User: A leucine on a loop of bacterial methionine aminopeptidase lies at the centre of this nanobody's modelled site. What surrounds it?

Target: MIIIKSQRELELMRKAGKITALALEEIEKHIKPGITTLELNKIAEEFILSQNATPTFKGYQGFPAAICTSVNEEVVHGIPGLKILKDGDIISVDVGAEFEGYNGDAARTFPVGNVKSDAMHLIEVTKQSFFEGIAYAKPGYRLSDISNAVQRYVESHNFSVVRDYVGHGIGQKMHEDPQIPNFGPPGKGPRLRQGMTLAIEPMVNMGGYEVYTLENNWTVVTKDGSLSAHYENTIAITDGEPEILTMI

Starting nanobody: DVQLVESGGGLVQPGGSLRLSCAASGFTDSIQDMGWFRQAPGKEREFIGAIEISDGRPFYAVSVKGRFTISRDNSKNTLYLQMNSLRPEDTAVYYCAANVYDSSTNSLEIYWGQGTLVTVSS

Folding the sequences together gives this model.
């Protein structure tokens, strides 16, 4: 069942989304060669708590940290740790913040120092695929119109979309219906309706789409070792253009 | 909850080699990664390298790449640092660190050993 949010619920989600976006901006200021992913986690957690919010991912299904940090071939769910960022790395940071019972969810992929042009291209295509997808995030379209637009844009640049992980509805729960693949034929799935709140999150591999989970049961990596990038926002469906809740 | 004990430090001449060990005990199943840091007198603690338990791939600071090797013996819960071509600037206290999941707080915590001194001097 897809939950339609009231005007009051949307106000809470705007606040949660803003906190999530500001946390990503705070993290970005510290991304440089020489920092550990655990230090980024501490910065993010302290920021979220300072905003009278809680980091949704901490303890969520046993996840041990406030944020996910996924470096280079790591796709999603990387665990912050002793890994140190190096010049030329890319890092995907995923943040969830809960404010007064409502969640925001967003992710960005950042370059670390001087990054090769093909890695920057991956980051840029991944970000733009989100905007291509949400051009369809309006009443009168179906869910798979978003999914198809993401896939078409990504594949037109000779990258691939991750298939095993999906976007989702979001609200009082971090994960609500519907599941939102980043691929598939258009014109299928639920009709988009005003008041739906969705996490749209392209996950894009430079090589093939296949992934697997490491023995820590969390960190997802590309099967072929190629770079992967992640870009995500929480949006609300309106009577016109979608409202992006996790952008400043 | 996790204890780390470093050993193998000492005095060595420039160009020499030394192997450090870090024995982990206690709640070792919750270790996510382990690494080596060093701190020279009057300087900040410097990352040397680490290894993720889940995939066994080590990674190194630029300053030691090609000279230092990290390895792990899973059967002994022991992390090693092989240091070759040592230079006077490698003189420091070397610390082992472990990133550990603590189920009671649902959080990651860093545990440190007490350190072992390496002096590179003629």
């Amino acid at each position: 069942m897809i939950i339609i949010k009231s005007q009051r619920e949307l106000e809470l989600m705007r606040k949660a989304g803003k906190i999530t976006a500001l946390a990503l901006e705070e993290i970005e200021k510290h991304i440089k060669p020489g920092i550990t992913t655990l230090e980024l986690n501490k910065i993010a957690e302290e920021f979220i708590l300072s905003q009278n919010a809680t980091p949704t991912f901490k303890g969520y299904q046993g996840f041990p940290a406030a944020i996910c940090t996924s470096v280079n071939e790591e796709v999603v769910h990387g665990i912050p740790g002793l890994k140190i960022l190096k010049d030329g790395d890319i890092i995907s940071v995923d943040v969830g913040a809960e404010f007064e019972g409502y969640n925001g969810d967003a992710a960005r992929t950042f370059p670390v120092g001087n990054v090769k042009s093909d890695a920057m291209h991956l980051i840029e295509v991944t970000k733009q695929s989100f905007f291509e997808g949400i051009a369809y995030a309006k009443p009168g379209y179906r869910l798979s119109d978003i999914s198809n637009a993401v896939q078409r844009y990504v594949e037109s640049h000779n990258f691939s979309v991750v298939r095993d992980y999906v976007g989702h509805g979001i609200g009082q729960k971090m994960h609500e219906d519907p599941q939102i693949p980043n691929f598939g034929p258009p014109g299928k799935g639920p009709r988009l309706r005003q008041g739906m709140t969705l996490a749209i999150e392209p996950m894009v591999n430079m090589g093939g789409y296949e992934v697997y989970t490491l023995e820590n049961n969390w960190t997802v990596v590309t099967k072929d070792g190629s770079l992967s990038a992640h870009y995500e926002n929480t949006i609300a469906i309106t009577d016109g253009e979608p409202e992006i809740l996790t952008m400043i | 909850d996790v204890q780390l004990v470093e050993s193998g430090g000492g005095l060595v001449q420039p160009g020499g080699s030394l192997r450090l060990s870090c024995a982990a005990s206690g709640f070792t199943d919750s270790i996510q990664d382990m690494g080596w840091f060093r701190q020279a007198p009057g300087k900040e603690r410097e990352f040397i390298g680490a290894i993720e338990i889940s995939d066994g791939r080590p990674f190194y600071a630029v300053s030691v790449k090609g000279r230092f090797t990290i390895s792990r013996d899973n059967s002994k819960n022991t992390l090693y640092l092989q240091m070759n071509s040592l230079r006077p600037e490698d003189t420091a206290v070397y610390y082992c660190a472990a990133n550990v999941y603590d189920s009671s707080t649902n959080s990651l915590e860093i545990y440190w050993g007490q350190g072992t001194l390496v002096t590179v001097s003629s």

Model: All structures and outcomes here come from computation, not measurement. Numbering each chain sequentially, that is target Leu82, surrounded by binder Asp33, Phe37, Ala50 and Phe59. CDR2 faces target Glu73, Glu74 and Lys83, while CDR3 covers target Leu38, Pro64 and Pro80. Each round mutates the binder and is compared with the reference, the best design so far.

User: What does Ala97→Val do at the base of CDR3?

Model: It ranks about level, so the reference stays. Either side chain only grazes target Leu82, and binder Phe37 loses its packing there at no evident cost.

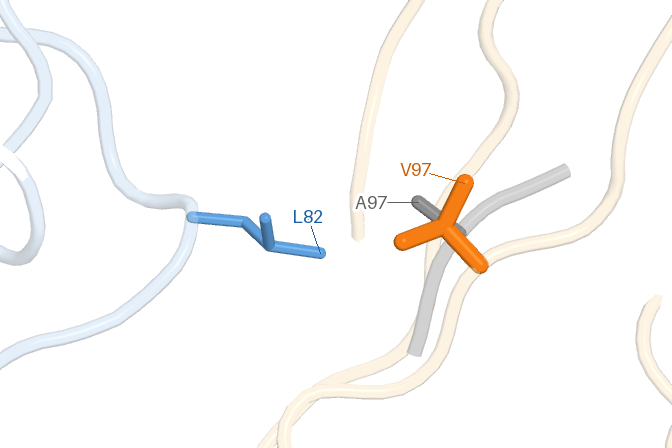
Ala97→Val beside target Leu82, with the old side chain gray, the new one orange and the target blue. Throughout, dashed lines are the polar contacts of just the one model drawn; the discussion ignores those that don't recur across predictions.

User: And Asp55→Ser in CDR2?

Model: Predicted affinity rises, making this the reference. Both residues merely brush target Leu214, but binder Asn99 gains packing against target Leu82. Removing a negative charge near the target's glutamates may also help.

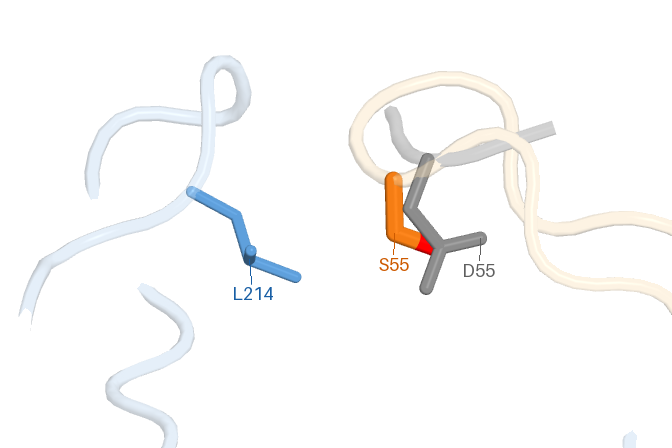
Asp55→Ser with target Leu214.

User: What about its neighbour, Ser54→Thr?

Model: It ranks higher and is kept. Serine touches target Glu215 and Asn216, hydrogen-bonding to the latter; threonine packs against that asparagine and bonds to its backbone. Binder Arg57 gains a salt bridge to target Glu74 and contact with target Leu214, perhaps outweighing the bridge lost between binder Glu52 and target Lys83.

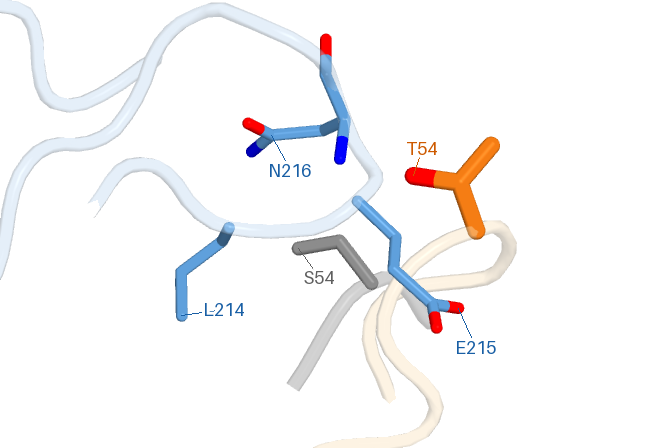
Ser54→Thr with target Leu214, Glu215 and Asn216.

User: How does Gly35→Ile in CDR1 fare?

Model: It ranks far lower. Glycine sits just within reach of target Leu82, and the variant has no reliable binding pose. A branched side chain probably takes space that the leucine needs.

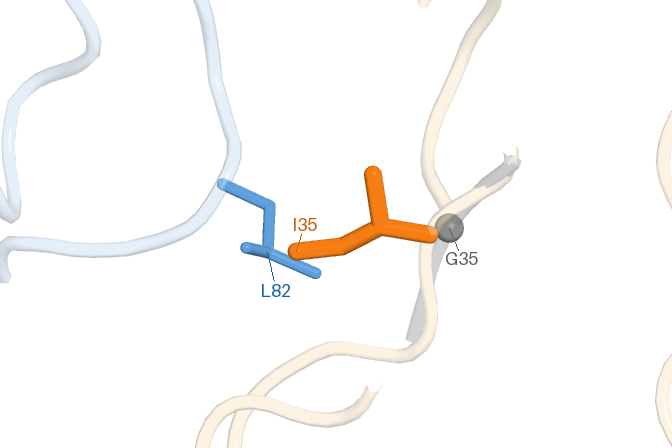
Gly35→Ile laid onto the reference pose, with target Leu82.

User: What happens with Glu52→Asp in CDR2?

Model: Predicted affinity falls sharply. Glutamate lies near the like charge of target Glu74, while aspartate makes no lasting contact. That looks like relief, but binder Thr54 loses its hold on target Asn216, and binder Arg57 its bridge to target Glu74. The longer side chain may help arrange the loop.

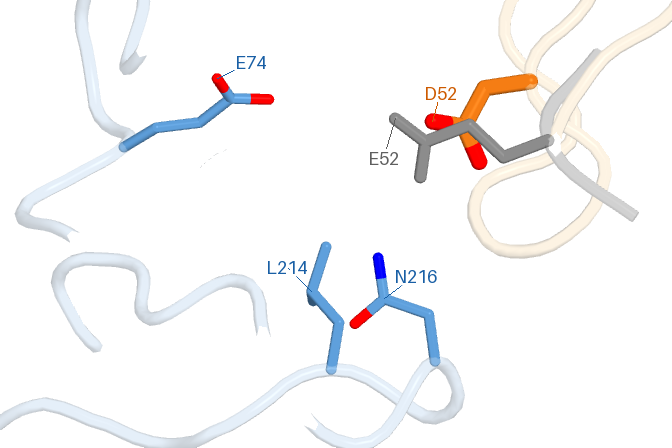
Glu52→Asp with target Glu74, Leu214 and Asn216.

User: And Ala50→Trp, also in CDR2?

Model: This ranks far below the reference. Alanine lightly touches target Leu82, whereas with tryptophan the binder cannot be placed with confidence. The large ring plausibly crowds the leucine out.

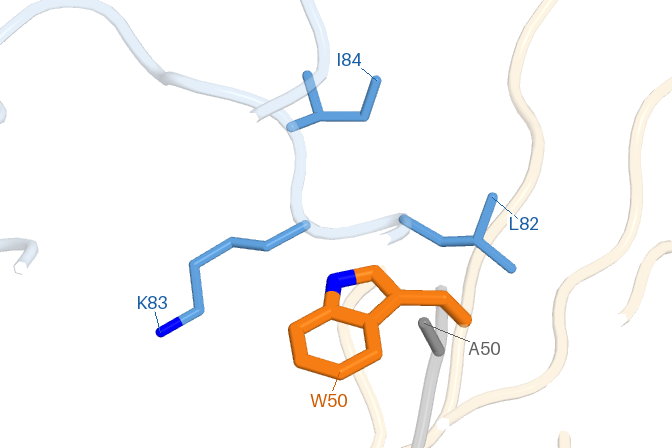
Ala50→Trp with target Leu82, Lys83 and Ile84.

User: What does Gly35→Val give?

Model: A large fall in predicted affinity. Glycine's faint contact with target Leu82 again gives way to an uncertain pose. Valine is smaller than isoleucine, so there seems to be very little room here.

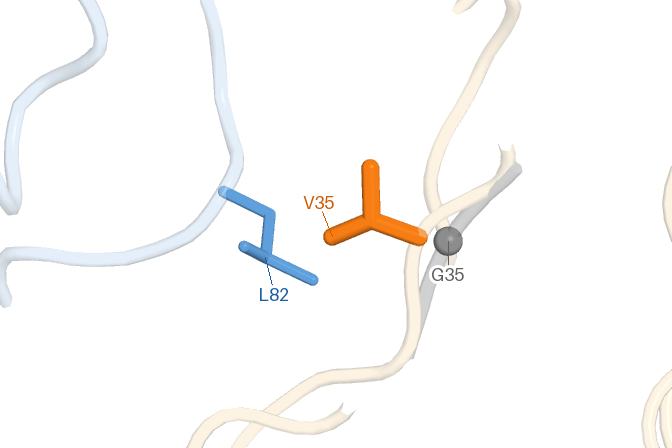
Gly35→Val laid onto the reference pose, with target Leu82.

User: How about Gln32→Leu in CDR1?

Model: It ranks higher and becomes the reference. Glutamine hardly reaches target Pro64, while leucine packs against it. Matching a nonpolar side chain to the proline ring likely compensates for packing lost between binder Thr54 and target Asn216, and between binder Asn106 and target Lys58.

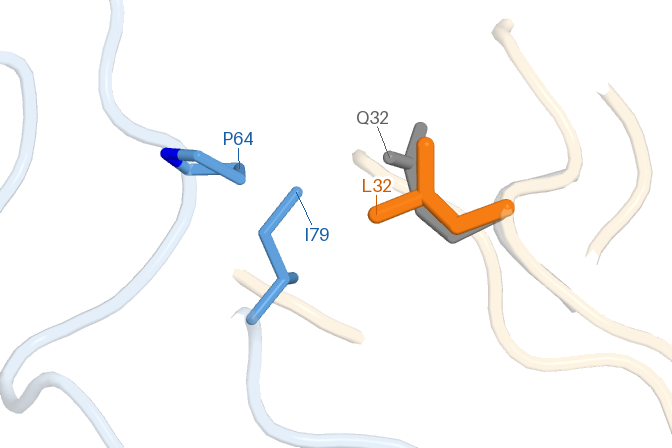
Gln32→Leu with target Pro64 and Ile79.

User: What follows from Ser55→Tyr?

Model: Predicted affinity falls steeply, so serine stays. Serine only skims target Glu215, whereas tyrosine rests on target Leu214 and binder Thr54 regains packing with target Asn216. These contacts do not explain the loss.

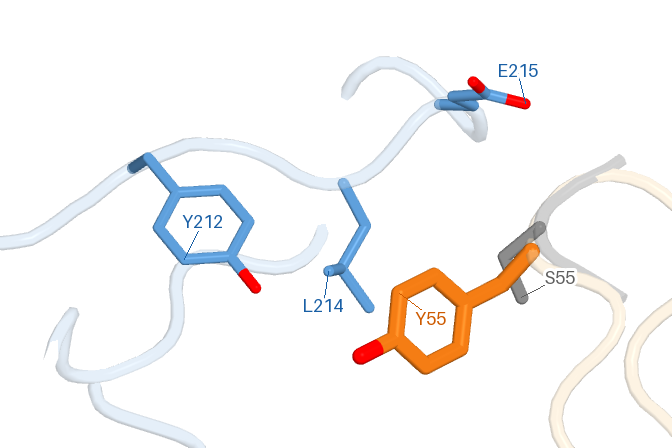
Ser55→Tyr with target Tyr212, Leu214 and Glu215.

User: And Phe59→Trp in CDR2?

Model: The ranking is essentially unchanged, and phenylalanine stays. Both rings lie against target Lys83. Tryptophan also reaches target Lys86 and hydrogen-bonds to the backbone of target Ile84, without a clear net benefit.

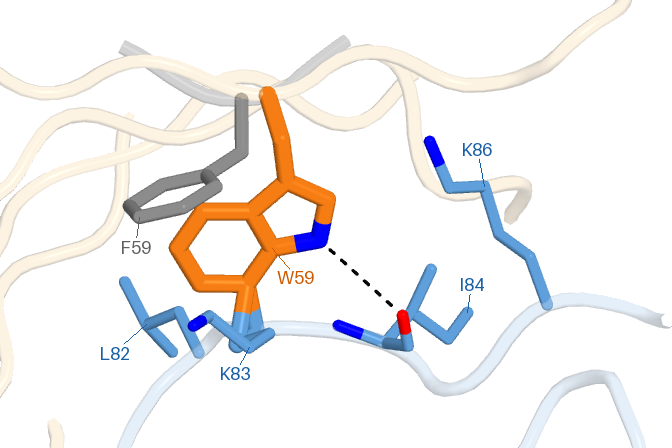
Phe59→Trp with target Leu82, Lys83, Ile84 and Lys86.

User: Where does Ala97→Ile land?

Model: It ranks lower. Isoleucine presses against target Leu82, which alanine scarcely meets, but binder Phe37 loses that contact and binder Asn99 loses its hydrogen bond to the backbone of target Pro80. Valine's bulk seems tolerable here, while isoleucine's may displace its neighbours.

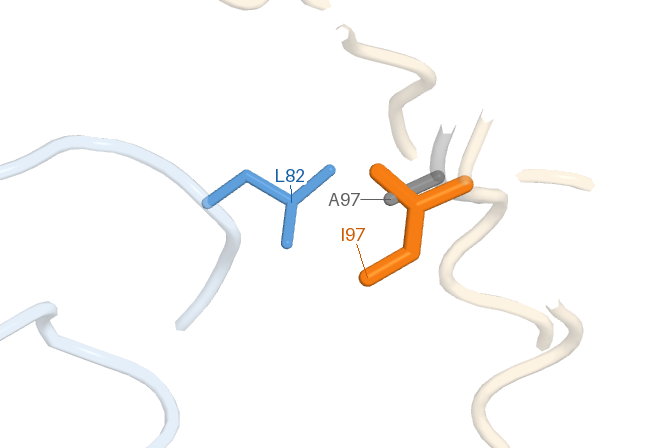
Ala97→Ile with target Leu82.

User: What about Pro58→Thr in CDR2?

Model: Predicted affinity rises, and the mutation is carried forward. Neither residue has a persistent target contact, so the effect is probably indirect, perhaps through a freer backbone. Binder Phe47 gains packing with target Lys83, and binder Asn106 and Ser107 engage target Lys58, the serine by a hydrogen bond. Binder Phe37 no longer packs against target Leu82.

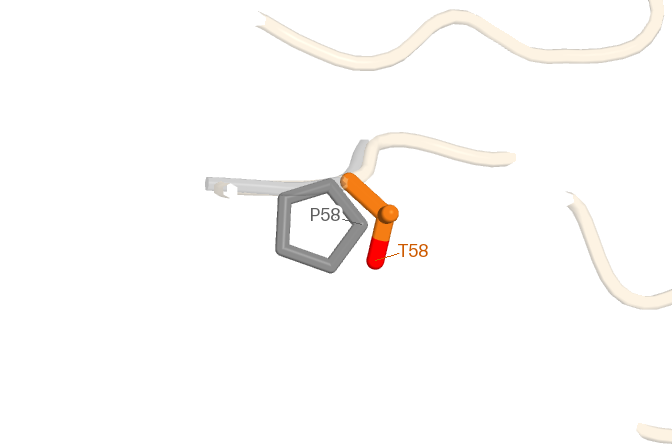
Pro58→Thr, with no target residue close enough to draw.

User: How does Arg57→Phe in that loop compare?

Model: It ranks much lower. Arginine forms salt bridges with target Glu73 and Glu74 and lies against target Leu214. Phenylalanine only brushes target Glu73, and its uncharged ring cannot pair with either acid.

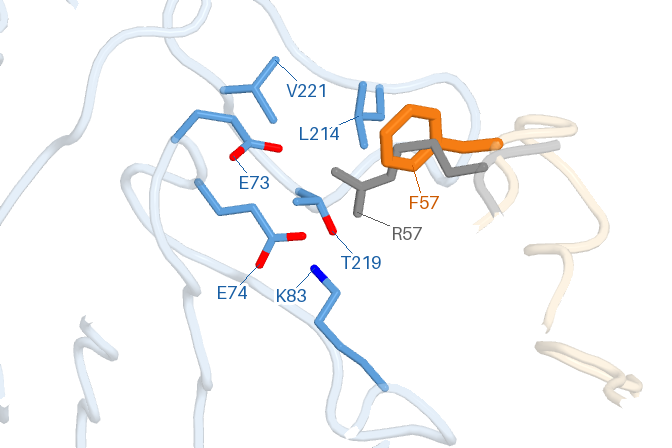
Arg57→Phe with target Glu73, Glu74, Lys83 and Leu214.

User: And Asn99→Gln in CDR3?

Model: Predicted affinity falls a long way. Both amides touch target Leu38 and hydrogen-bond to the backbone of target Pro80, but glutamine gives up packing with target Leu82. Binder Asp33, Phe47 and Ser107 also lose contacts, suggesting that the extra methylene shifts the wider fit.

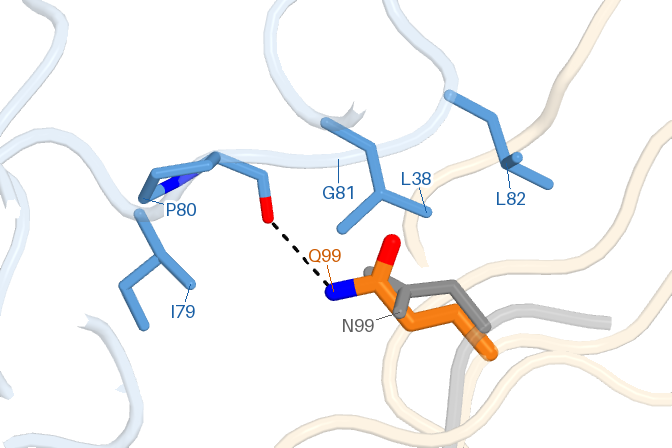
Asn99→Gln with target Leu38, Pro80 and Leu82.

User: What does Arg57→Ser do?

Model: The variant ranks far lower. Serine has no stable target contact, so the bridges to target Glu73 and Glu74 vanish, and a restored bridge from binder Glu52 to target Lys83 does not compensate. Together with phenylalanine, this points to a need for charge and reach.

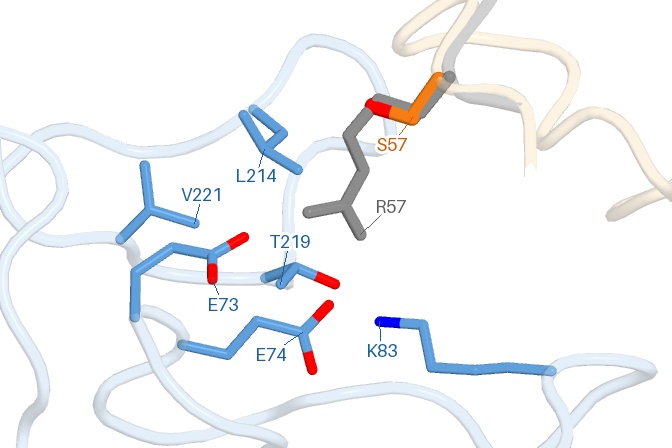
Arg57→Ser with target Glu73, Glu74, Lys83 and Leu214.

User: Which design ranks highest overall?

Model: The one carrying Gln32→Leu/Ser54→Thr/Asp55→Ser/Pro58→Thr. It ranks far higher than the start, and its interface is predicted with confidence.

Its sequence: DVQLVESGGGLVQPGGSLRLSCAASGFTDSILDMGWFRQAPGKEREFIGAIEITSGRTFYAVSVKGRFTISRDNSKNTLYLQMNSLRPEDTAVYYCAANVYDSSTNSLEIYWGQGTLVTVSS

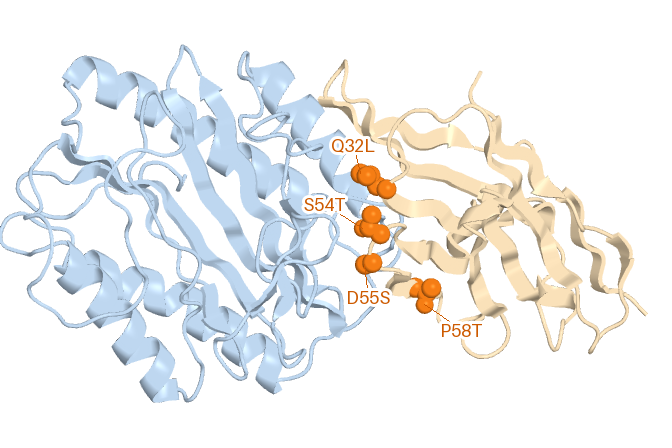
The whole complex, with the target pale blue, the binder pale orange and the side chains that differ from the start as orange spheres.

User: What does this target want from a binder?

Model: The predictions favor a close but uncrowded fit around target Leu82. On the binder, that means small Gly35 and Ala50, alanine or valine at 97, and Asp33 and Asn99 hydrogen-bonding to the target loop's backbone. They also favor the long, positive binder Arg57 opposite target Glu73 and Glu74, supported in CDR2 by Glu52, Thr54, Ser55 and Thr58.

Nonpolar packing completes the modelled interface. Binder Leu32, Tyr101 and Leu108 cover target Pro64, binder Leu108 and Ile110 meet target Leu38, and aromatic rings at binder positions 47 and 59 lie along target Lys83.

The predictions argue against bulk at binder positions 35, 50 and 55, isoleucine at 97, shortening Glu52, lengthening Asn99 and removing the charge of Arg57. An added contact does not by itself raise predicted affinity, so each mutation is best judged by what happens across the whole interface.